The target is a DUF3717 domain-containing protein from the Rhizobium/Agrobacterium group.

Target sequence: MRPFLETSFGPTELEIIEAVLNHWRNQHAVPKESPDADIAAAVMINLFREGYQTIPELRRAAAEHKALSELVP

Starting nanobody, numbered sequentially rather than by an antibody scheme: EVQLVESGGGLVQAGGSLRLSCAASGFTFDDYLMDWYRQAPGKQRVVVASIGIFGLVYYSNSVKGRFTISRDNAKNTVYLQMNSLKPEDTAVYYCAAKDVDNVGNRPRYWGQGTQVTVSS

Computed backbone of the complex, before any changes:
Amino acid sequence: MRPFLETSFGPTELEIIEAVLNHWRNQHAVPKESPDADIAAAVMINLFREGYQTIPELRRAAAEHKALSELVP
Amino acid sequence: EVQLVESGGGLVQAGGSLRLSCAASGFTFDDYLMDWYRQAPGKQRVVVASIGIFGLVYYSNSVKGRFTISRDNAKNTVYLQMNSLKPEDTAVYYCAAKDVDNVGNRPRYWGQGTQVTVSS
Repeated sequence: MRPFLETSFGPTELEIIEAVLNHWRNQHAVPKESPDADIAAAVMINLFREGYQTIPELRRAAAEHKALSELVP
Repeated sequence: EVQLVESGGGLVQAGGSLRLSCAASGFTFDDYLMDWYRQAPGKQRVVVASIGIFGLVYYSNSVKGRFTISRDNAKNTVYLQMNSLKPEDTAVYYCAAKDVDNVGNRPRYWGQGTQVTVSS
């Protein structure tokens, strides 16, 4: 899979998104290789681009995001 | 004991291709971001590609469009497909592993490296 965002991120930015995504999926018992994890990754990337660019900011934005809330019971 | 073992290096003519592999053991591979670094003689080691646990990738500008990183978690292996090789790609290539939760720090584990030499 080629992420269409690979030109926009340096290695540290990739690390932030991956860390927040891993925390989110563990919190909600979502498998790493699943459609829900793919949707969450896309949401996290968009939130990062909107300016939520630290781990605490991105986690908070993800926790409040309606599309992610609708993925989990 | 943690091991990262690179293979697939060698001598290739400019324009050619090589595929590097890095076999990992001794840690939970699925929880680690995997990097490829390279070091040319007399130069500092620099990252050329990274792949996260969810498949997000990074490429340095010098290799973007020519190199492809991938991983196979079932085999605990990360790969670097190197196409359109140039003499400036000549270096020792190292794979490295970084815990997904350890943002901003240097990789925790390093391989011993594999030599890639690109002749004109």

All structures and binding outcomes here are computed predictions, with no affinity measurements behind them.

Q: The starting nanobody is the first baseline. In its CDR3 loop, V100 rests against target E18 and N22. What does V100P do?

A: It is predicted to impair binding. Proline only grazes target E15, A19 and N22. The looser fit probably costs more than a new hydrogen bond from binder N73 to target E33 returns.

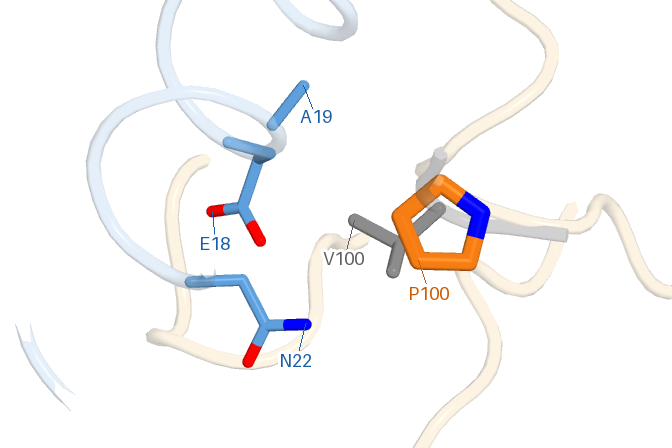
V100P beside target E18, A19 and N22, with the old side chain in gray, the new one in orange and target residues in blue. Dashes in these pictures mark polar contacts in a single prediction; the discussion ignores those that don't recur across predictions.

Q: What if V100G removes that same side chain from its place against target E18 and N22?

A: Predicted affinity falls. Glycine hardly reaches target E18, A19 and N22. Binder L56 gains contact with target F9 and binder D101 bonds to target N22, but binder F54 loses target K32. Glycine likely leaves a gap and loosens the loop.

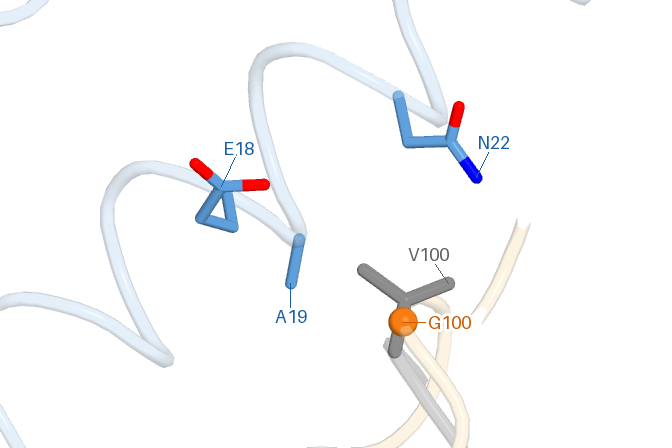
V100G with target E18, A19 and N22.

Q: Next in CDR3, D101 makes only faint contact with target A19 and N22. How does the larger side chain of D101Y fare?

A: It ranks worse, even though tyrosine hydrogen-bonds to target N22 and N26 and lies against N22 and H23. These added contacts do not explain the result.

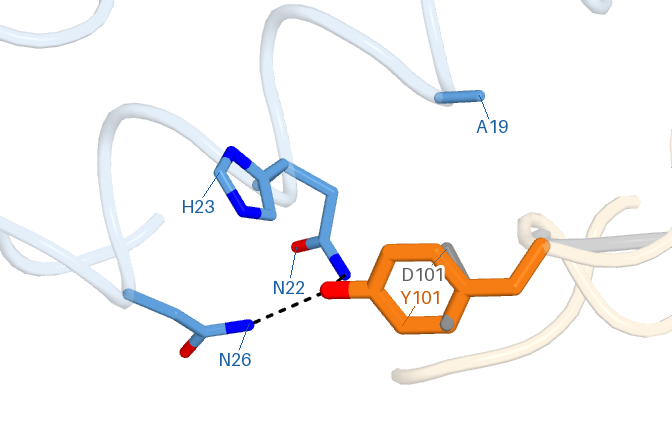
D101Y with target A19, N22, H23 and N26.

Q: In CDR2, F54 nestles against target E18, L21, N22, R25 and K32 and makes a backbone hydrogen bond to E18. What follows from F54L?

A: Predicted affinity falls steeply. The variant cannot be placed reliably on the target, so its contacts are unknown. Leucine is also hydrophobic, but it may be unable to cover the surface that a broad, flat ring does.

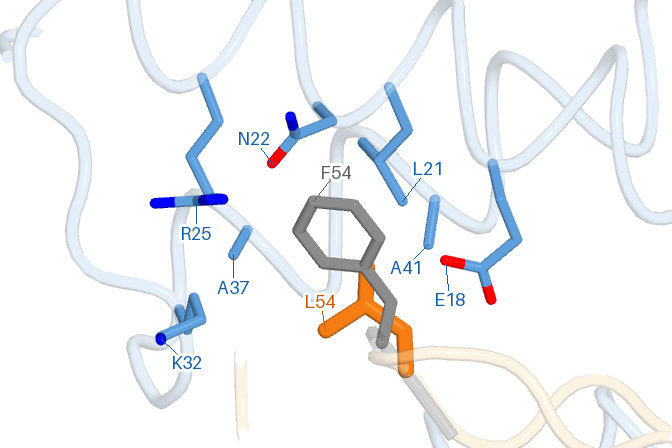
F54L with nearby target residues, including E18, L21, N22, R25 and K32.

Q: Binder D101 just brushes target A19 and N22. What happens when D101S makes it small and neutral?

A: This change is predicted to impair binding. Serine holds no lasting contact with the target. Since tyrosine also ranks below aspartate, the negative charge or its influence on the loop's shape may matter.

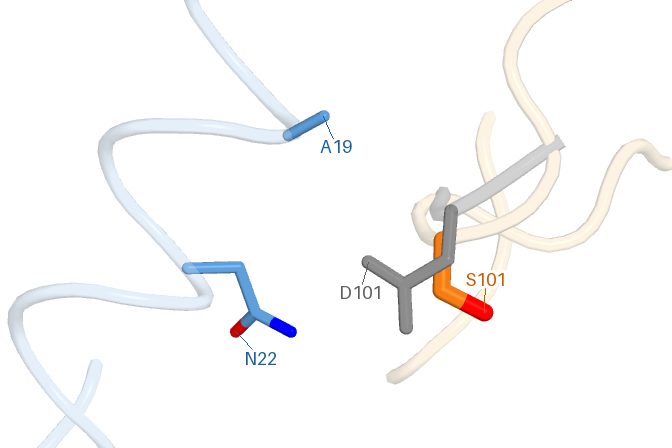
D101S with target A19 and N22.

Q: V100S puts a hydroxyl group where the binder's valine meets target E18 and N22. How does it compare with the baseline?

A: It ranks worse. Serine hydrogen-bonds to target N22, and binder K64 gains a hydrogen bond to target S8. Such bonds must compete with water, and apparently they do not replace valine's nonpolar contact.

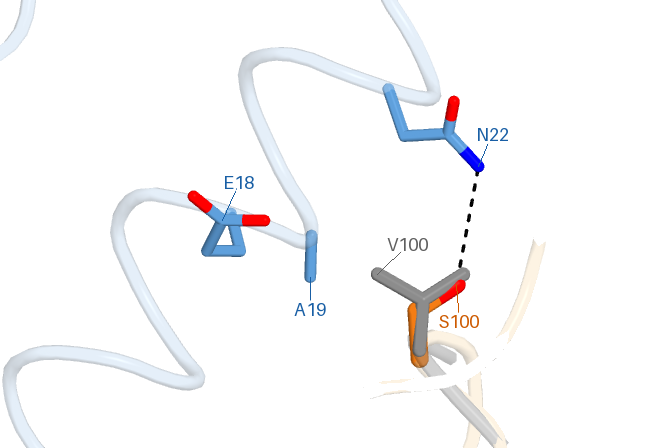
V100S with target E18, A19 and N22.

Q: G52 in CDR2 lies just within reach of target L14 and E18. What is the effect of G52H?

A: The variant ranks far worse, and no dependable bound arrangement emerges. There may be no room for a ring here, or the loop may need a backbone shape that glycine adopts easily.

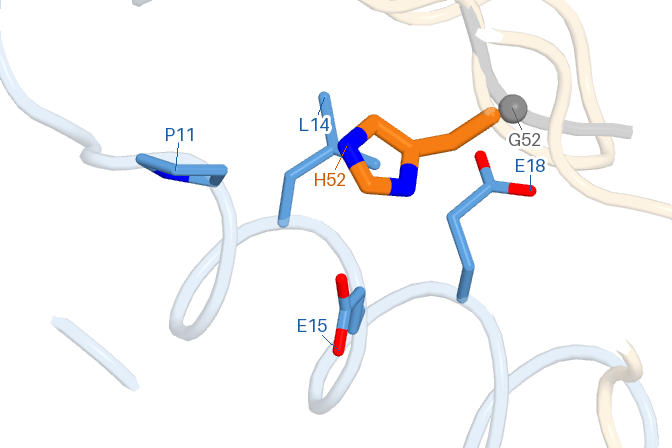
G52H laid onto the baseline's pose, with target P11, L14, E15 and E18.

Q: N102 in CDR3 has a glancing contact with target E15. Does the polar-to-hydrophobic change N102I matter?

A: Predicted affinity is about the same, so N102 stays. Isoleucine also only skims target E15, while binder D101 gains a hydrogen bond to target N22. Position 102 seems to contribute little directly.

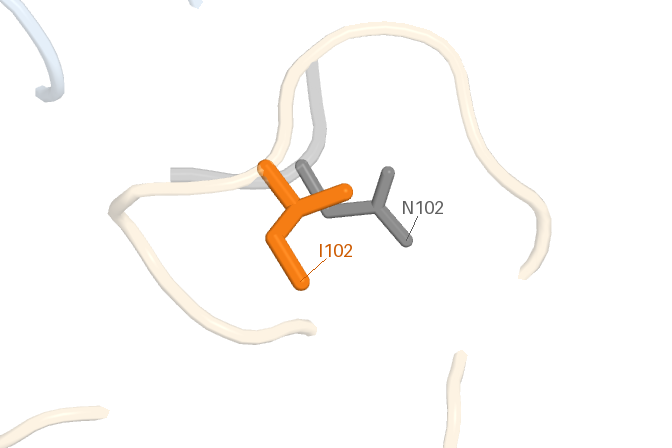
N102I, with no target residue close enough to be drawn.

Q: V57 in CDR2 leans on target E6. V57T keeps its branched shape and introduces a hydroxyl group. Where does it rank?

A: Roughly level with the baseline, which keeps valine. A hydrogen bond between the backbones of binder T57 and target L5 replaces the old contact, perhaps an even trade.

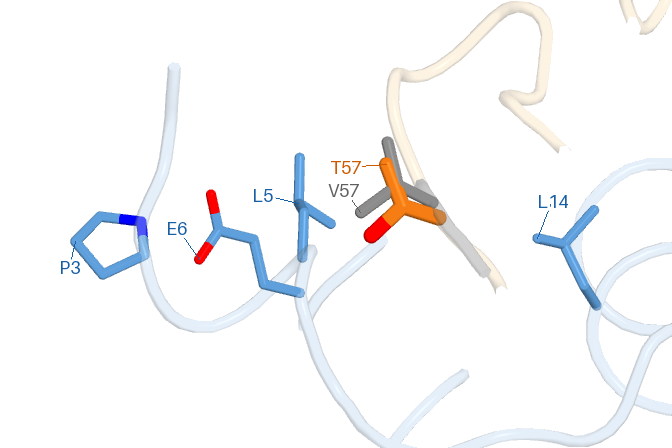
V57T with target P3, L5, E6 and L14.

Q: G55 in CDR2 scarcely meets target E18. What comes of giving it a long, positive side chain with G55R?

A: Predicted affinity rises, and this variant becomes the baseline. Arginine forms a salt bridge with target E33 and lies against target F4, while its backbone hydrogen-bonds to that of target L5. Binder N73 also bonds to target E33. The gain plausibly comes from reaching an opposite charge and a surface that glycine cannot.

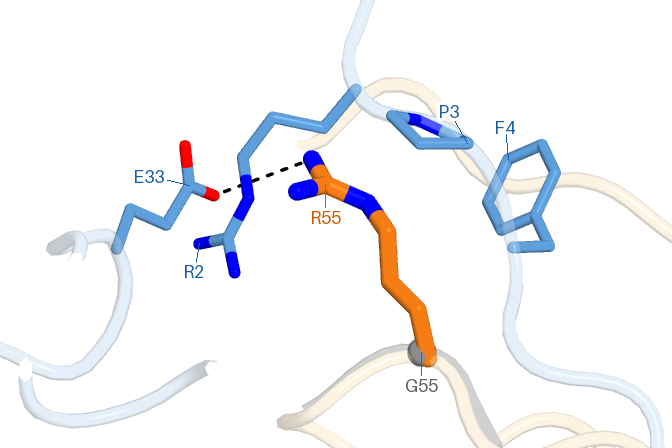
G55R with target R2, P3, F4 and E33.

Q: With R55 in place, the next step turns to CDR1, where L33 sits against target E15. What does shortening it through L33V do?

A: The ranking is essentially unchanged, and the change is not kept. Valine gives up target E15 and only brushes target L14, which suggests that leucine's contact is worth little.

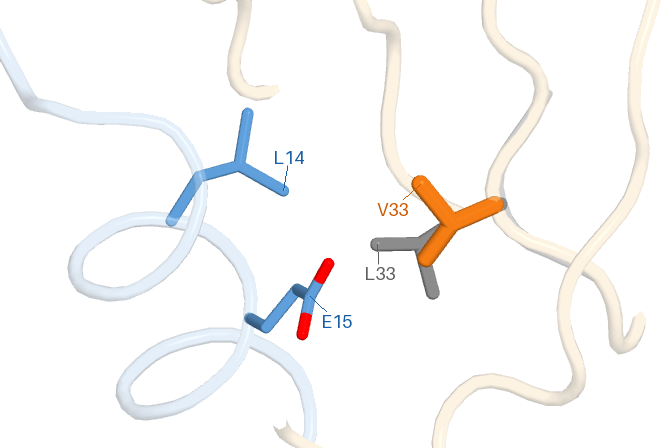
L33V with target L14 and E15.

Q: The ring of binder F54 contacts target E18, L21, N22, R25 and K32. What if F54Y adds a hydroxyl group to it?

A: It is predicted to impair binding. Tyrosine keeps those contacts and adds hydrogen bonds to target N22 and R25. However, binder I53 loses target N22, and hydrogen bonds from binder D30 and N73 to target K32 and E33, respectively, disappear. Accommodating the hydroxyl may shift the surrounding interface.

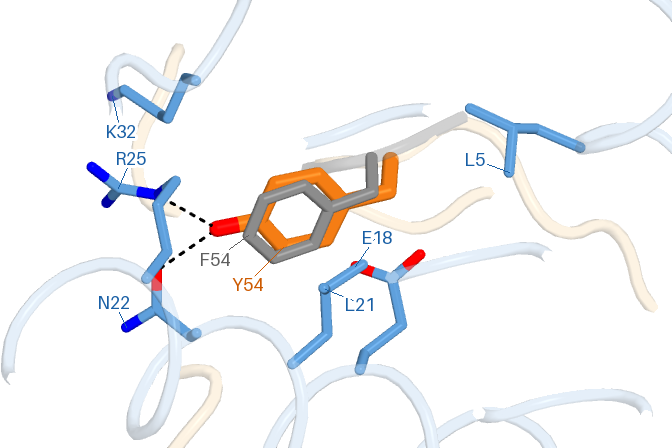
F54Y with target L5, E18, L21, N22, R25 and K32.

Q: Binder V100 still rests against target E18 and N22. How does V100G fare on the baseline that carries R55?

A: Here it ranks far worse. Glycine retains only a trace of contact with target A19, and binder I53 comes away from target N22. Valine may both cover the target helix and help seat CDR2 against it.

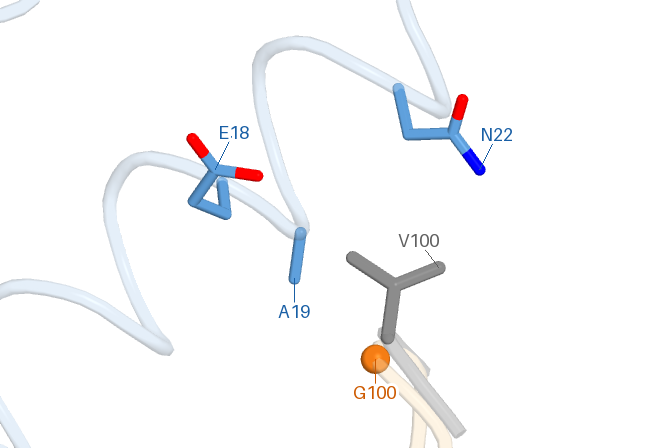
V100G beside target E18, A19 and N22.

Q: L33Q swaps the binder leucine against target E15 for a polar amide. What is the result?

A: It is predicted to improve binding, so Q33 joins R55 in the baseline. Glutamine touches target L14 and E15 only lightly, and binder D30 loses its backbone hydrogen bond to target K32. The contacts do not account for the gain, though an amide may suit the charged target E15 better than a hydrocarbon does.

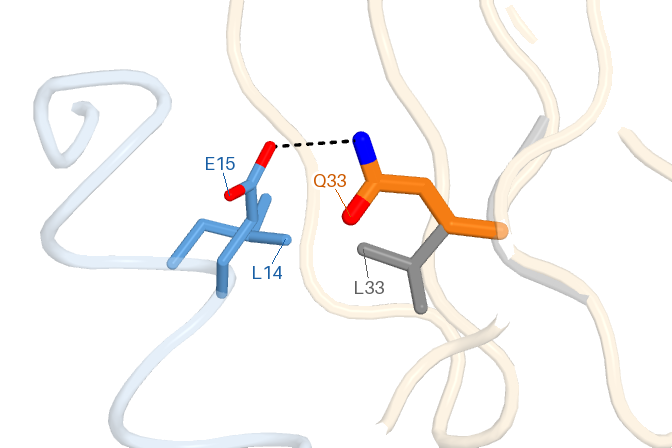
L33Q with target L14 and E15.

Q: L56 in CDR2 fits among target L14, I17, E18 and I45. L56I keeps the size but moves the branch point. How does that rank?

A: Worse than the baseline. Isoleucine keeps target L14, E18 and I45 but loses I17. Leucine, which branches farther from the backbone, probably matches this largely hydrophobic patch more closely.

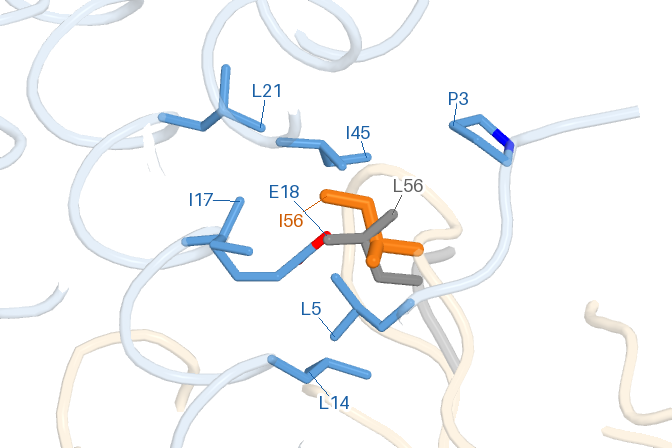
L56I with surrounding target residues, including L14, I17, E18 and I45.

Q: Y59, at the end of CDR2, makes marginal contact with target S8. What happens when Y59E replaces its ring with an acid?

A: Predicted affinity rises, and E59 is carried into the baseline. Glutamate's contact with target S8 is just as marginal, so direct contacts offer no explanation. An effect on overall charge or loop shape is possible.

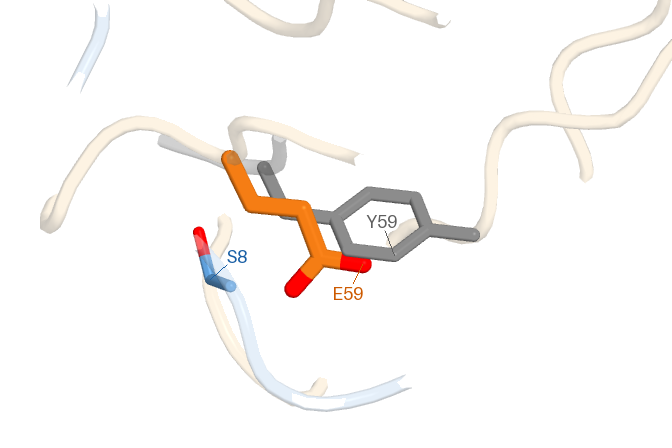
Y59E with target S8.

Q: Binder Q33 sits at the edge of target L14 and E15. What does a branched, hydrophobic residue do here in Q33I?

A: Predicted affinity falls. Isoleucine presses more closely against both target residues, and binder L56 gains contact with target I45. Taken with leucine and valine, this suggests that polarity counts for more than close contact at position 33.

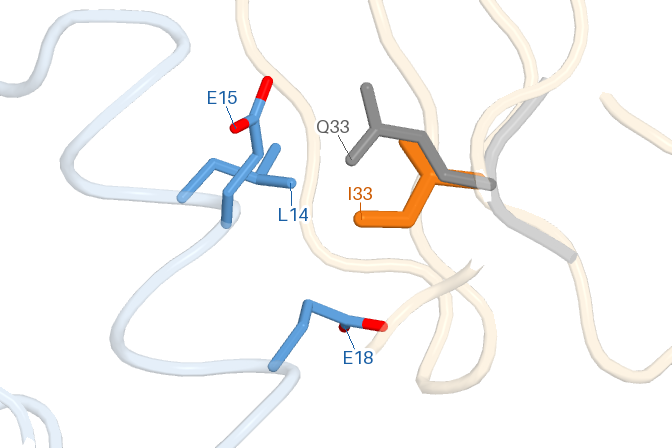
Q33I with target L14, E15 and E18.

Q: V100Y puts a large aromatic side chain where the binder's valine meets target E18 and N22. How does this step turn out?

A: It is predicted to impair binding severely. Tyrosine lies across target E15, E18 and A19 and hydrogen-bonds to E18, but gives up N22. Binder L56 gains a backbone hydrogen bond to target E18 and contact with target I45. Since proline, glycine and serine also rank worse, the site seems to need valine's compact, branched shape.

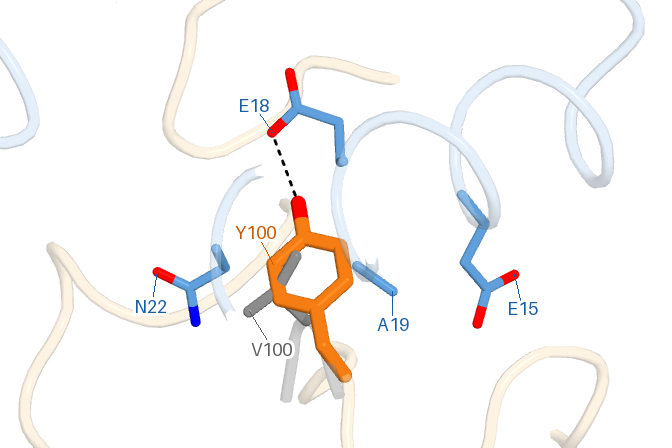
V100Y with target E15, E18, A19 and N22.

The best design in the series carries L33Q, G55R and Y59E. It ranks far better than the start, and its interface is predicted with confidence.

Final sequence: EVQLVESGGGLVQAGGSLRLSCAASGFTFDDYQMDWYRQAPGKQRVVVASIGIFRLVYESNSVKGRFTISRDNAKNTVYLQMNSLKPEDTAVYYCAAKDVDNVGNRPRYWGQGTQVTVSS

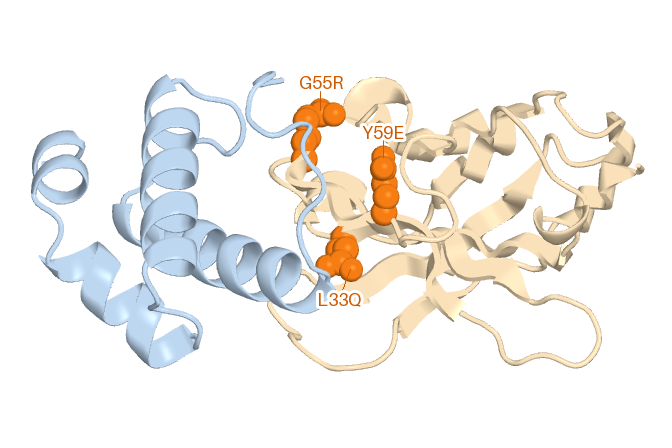
The whole final complex, with the target in pale blue, the binder in pale orange and the side chains changed by L33Q, G55R and Y59E as orange spheres.

Against this target, the predictions favor a binder whose CDR2 and CDR3 fit closely along the helix from target L14 to R25. In CDR2, that means phenylalanine at 54 spanning target E18, L21, N22, R25 and K32, leucine at 56 against target F9, L14, I17 and E18, and glycine rather than histidine at 52. Binder I53 and F54 add backbone hydrogen bonds to target E18. In CDR3, valine is favored at 100, against target E18 and N22, and aspartate at 101, which hydrogen-bonds to target N22 in the final model.

Around this core, the predictions favor polar and charged binder residues: arginine at 55 to pair with target E33, glutamine at 33 and glutamate at 59, the latter two without a clear explanation in their contacts. The model also pairs binder D31 with target K32 and binder K98 with target E15, and sets binder Y58 against target G10 and P11 and binder V103 against target E15 and I55, though no step tests these. Binder positions 57 and 102 tolerate the changes tried.

The predictions argue against adding bulk at binder position 52, removing or hydroxylating the ring at 54, moving the branch at 56, and shrinking or enlarging the side chain at 100. They also caution against judging a change by its new hydrogen bonds, since tyrosine makes them at 54, 100 and 101 and lowers predicted affinity each time.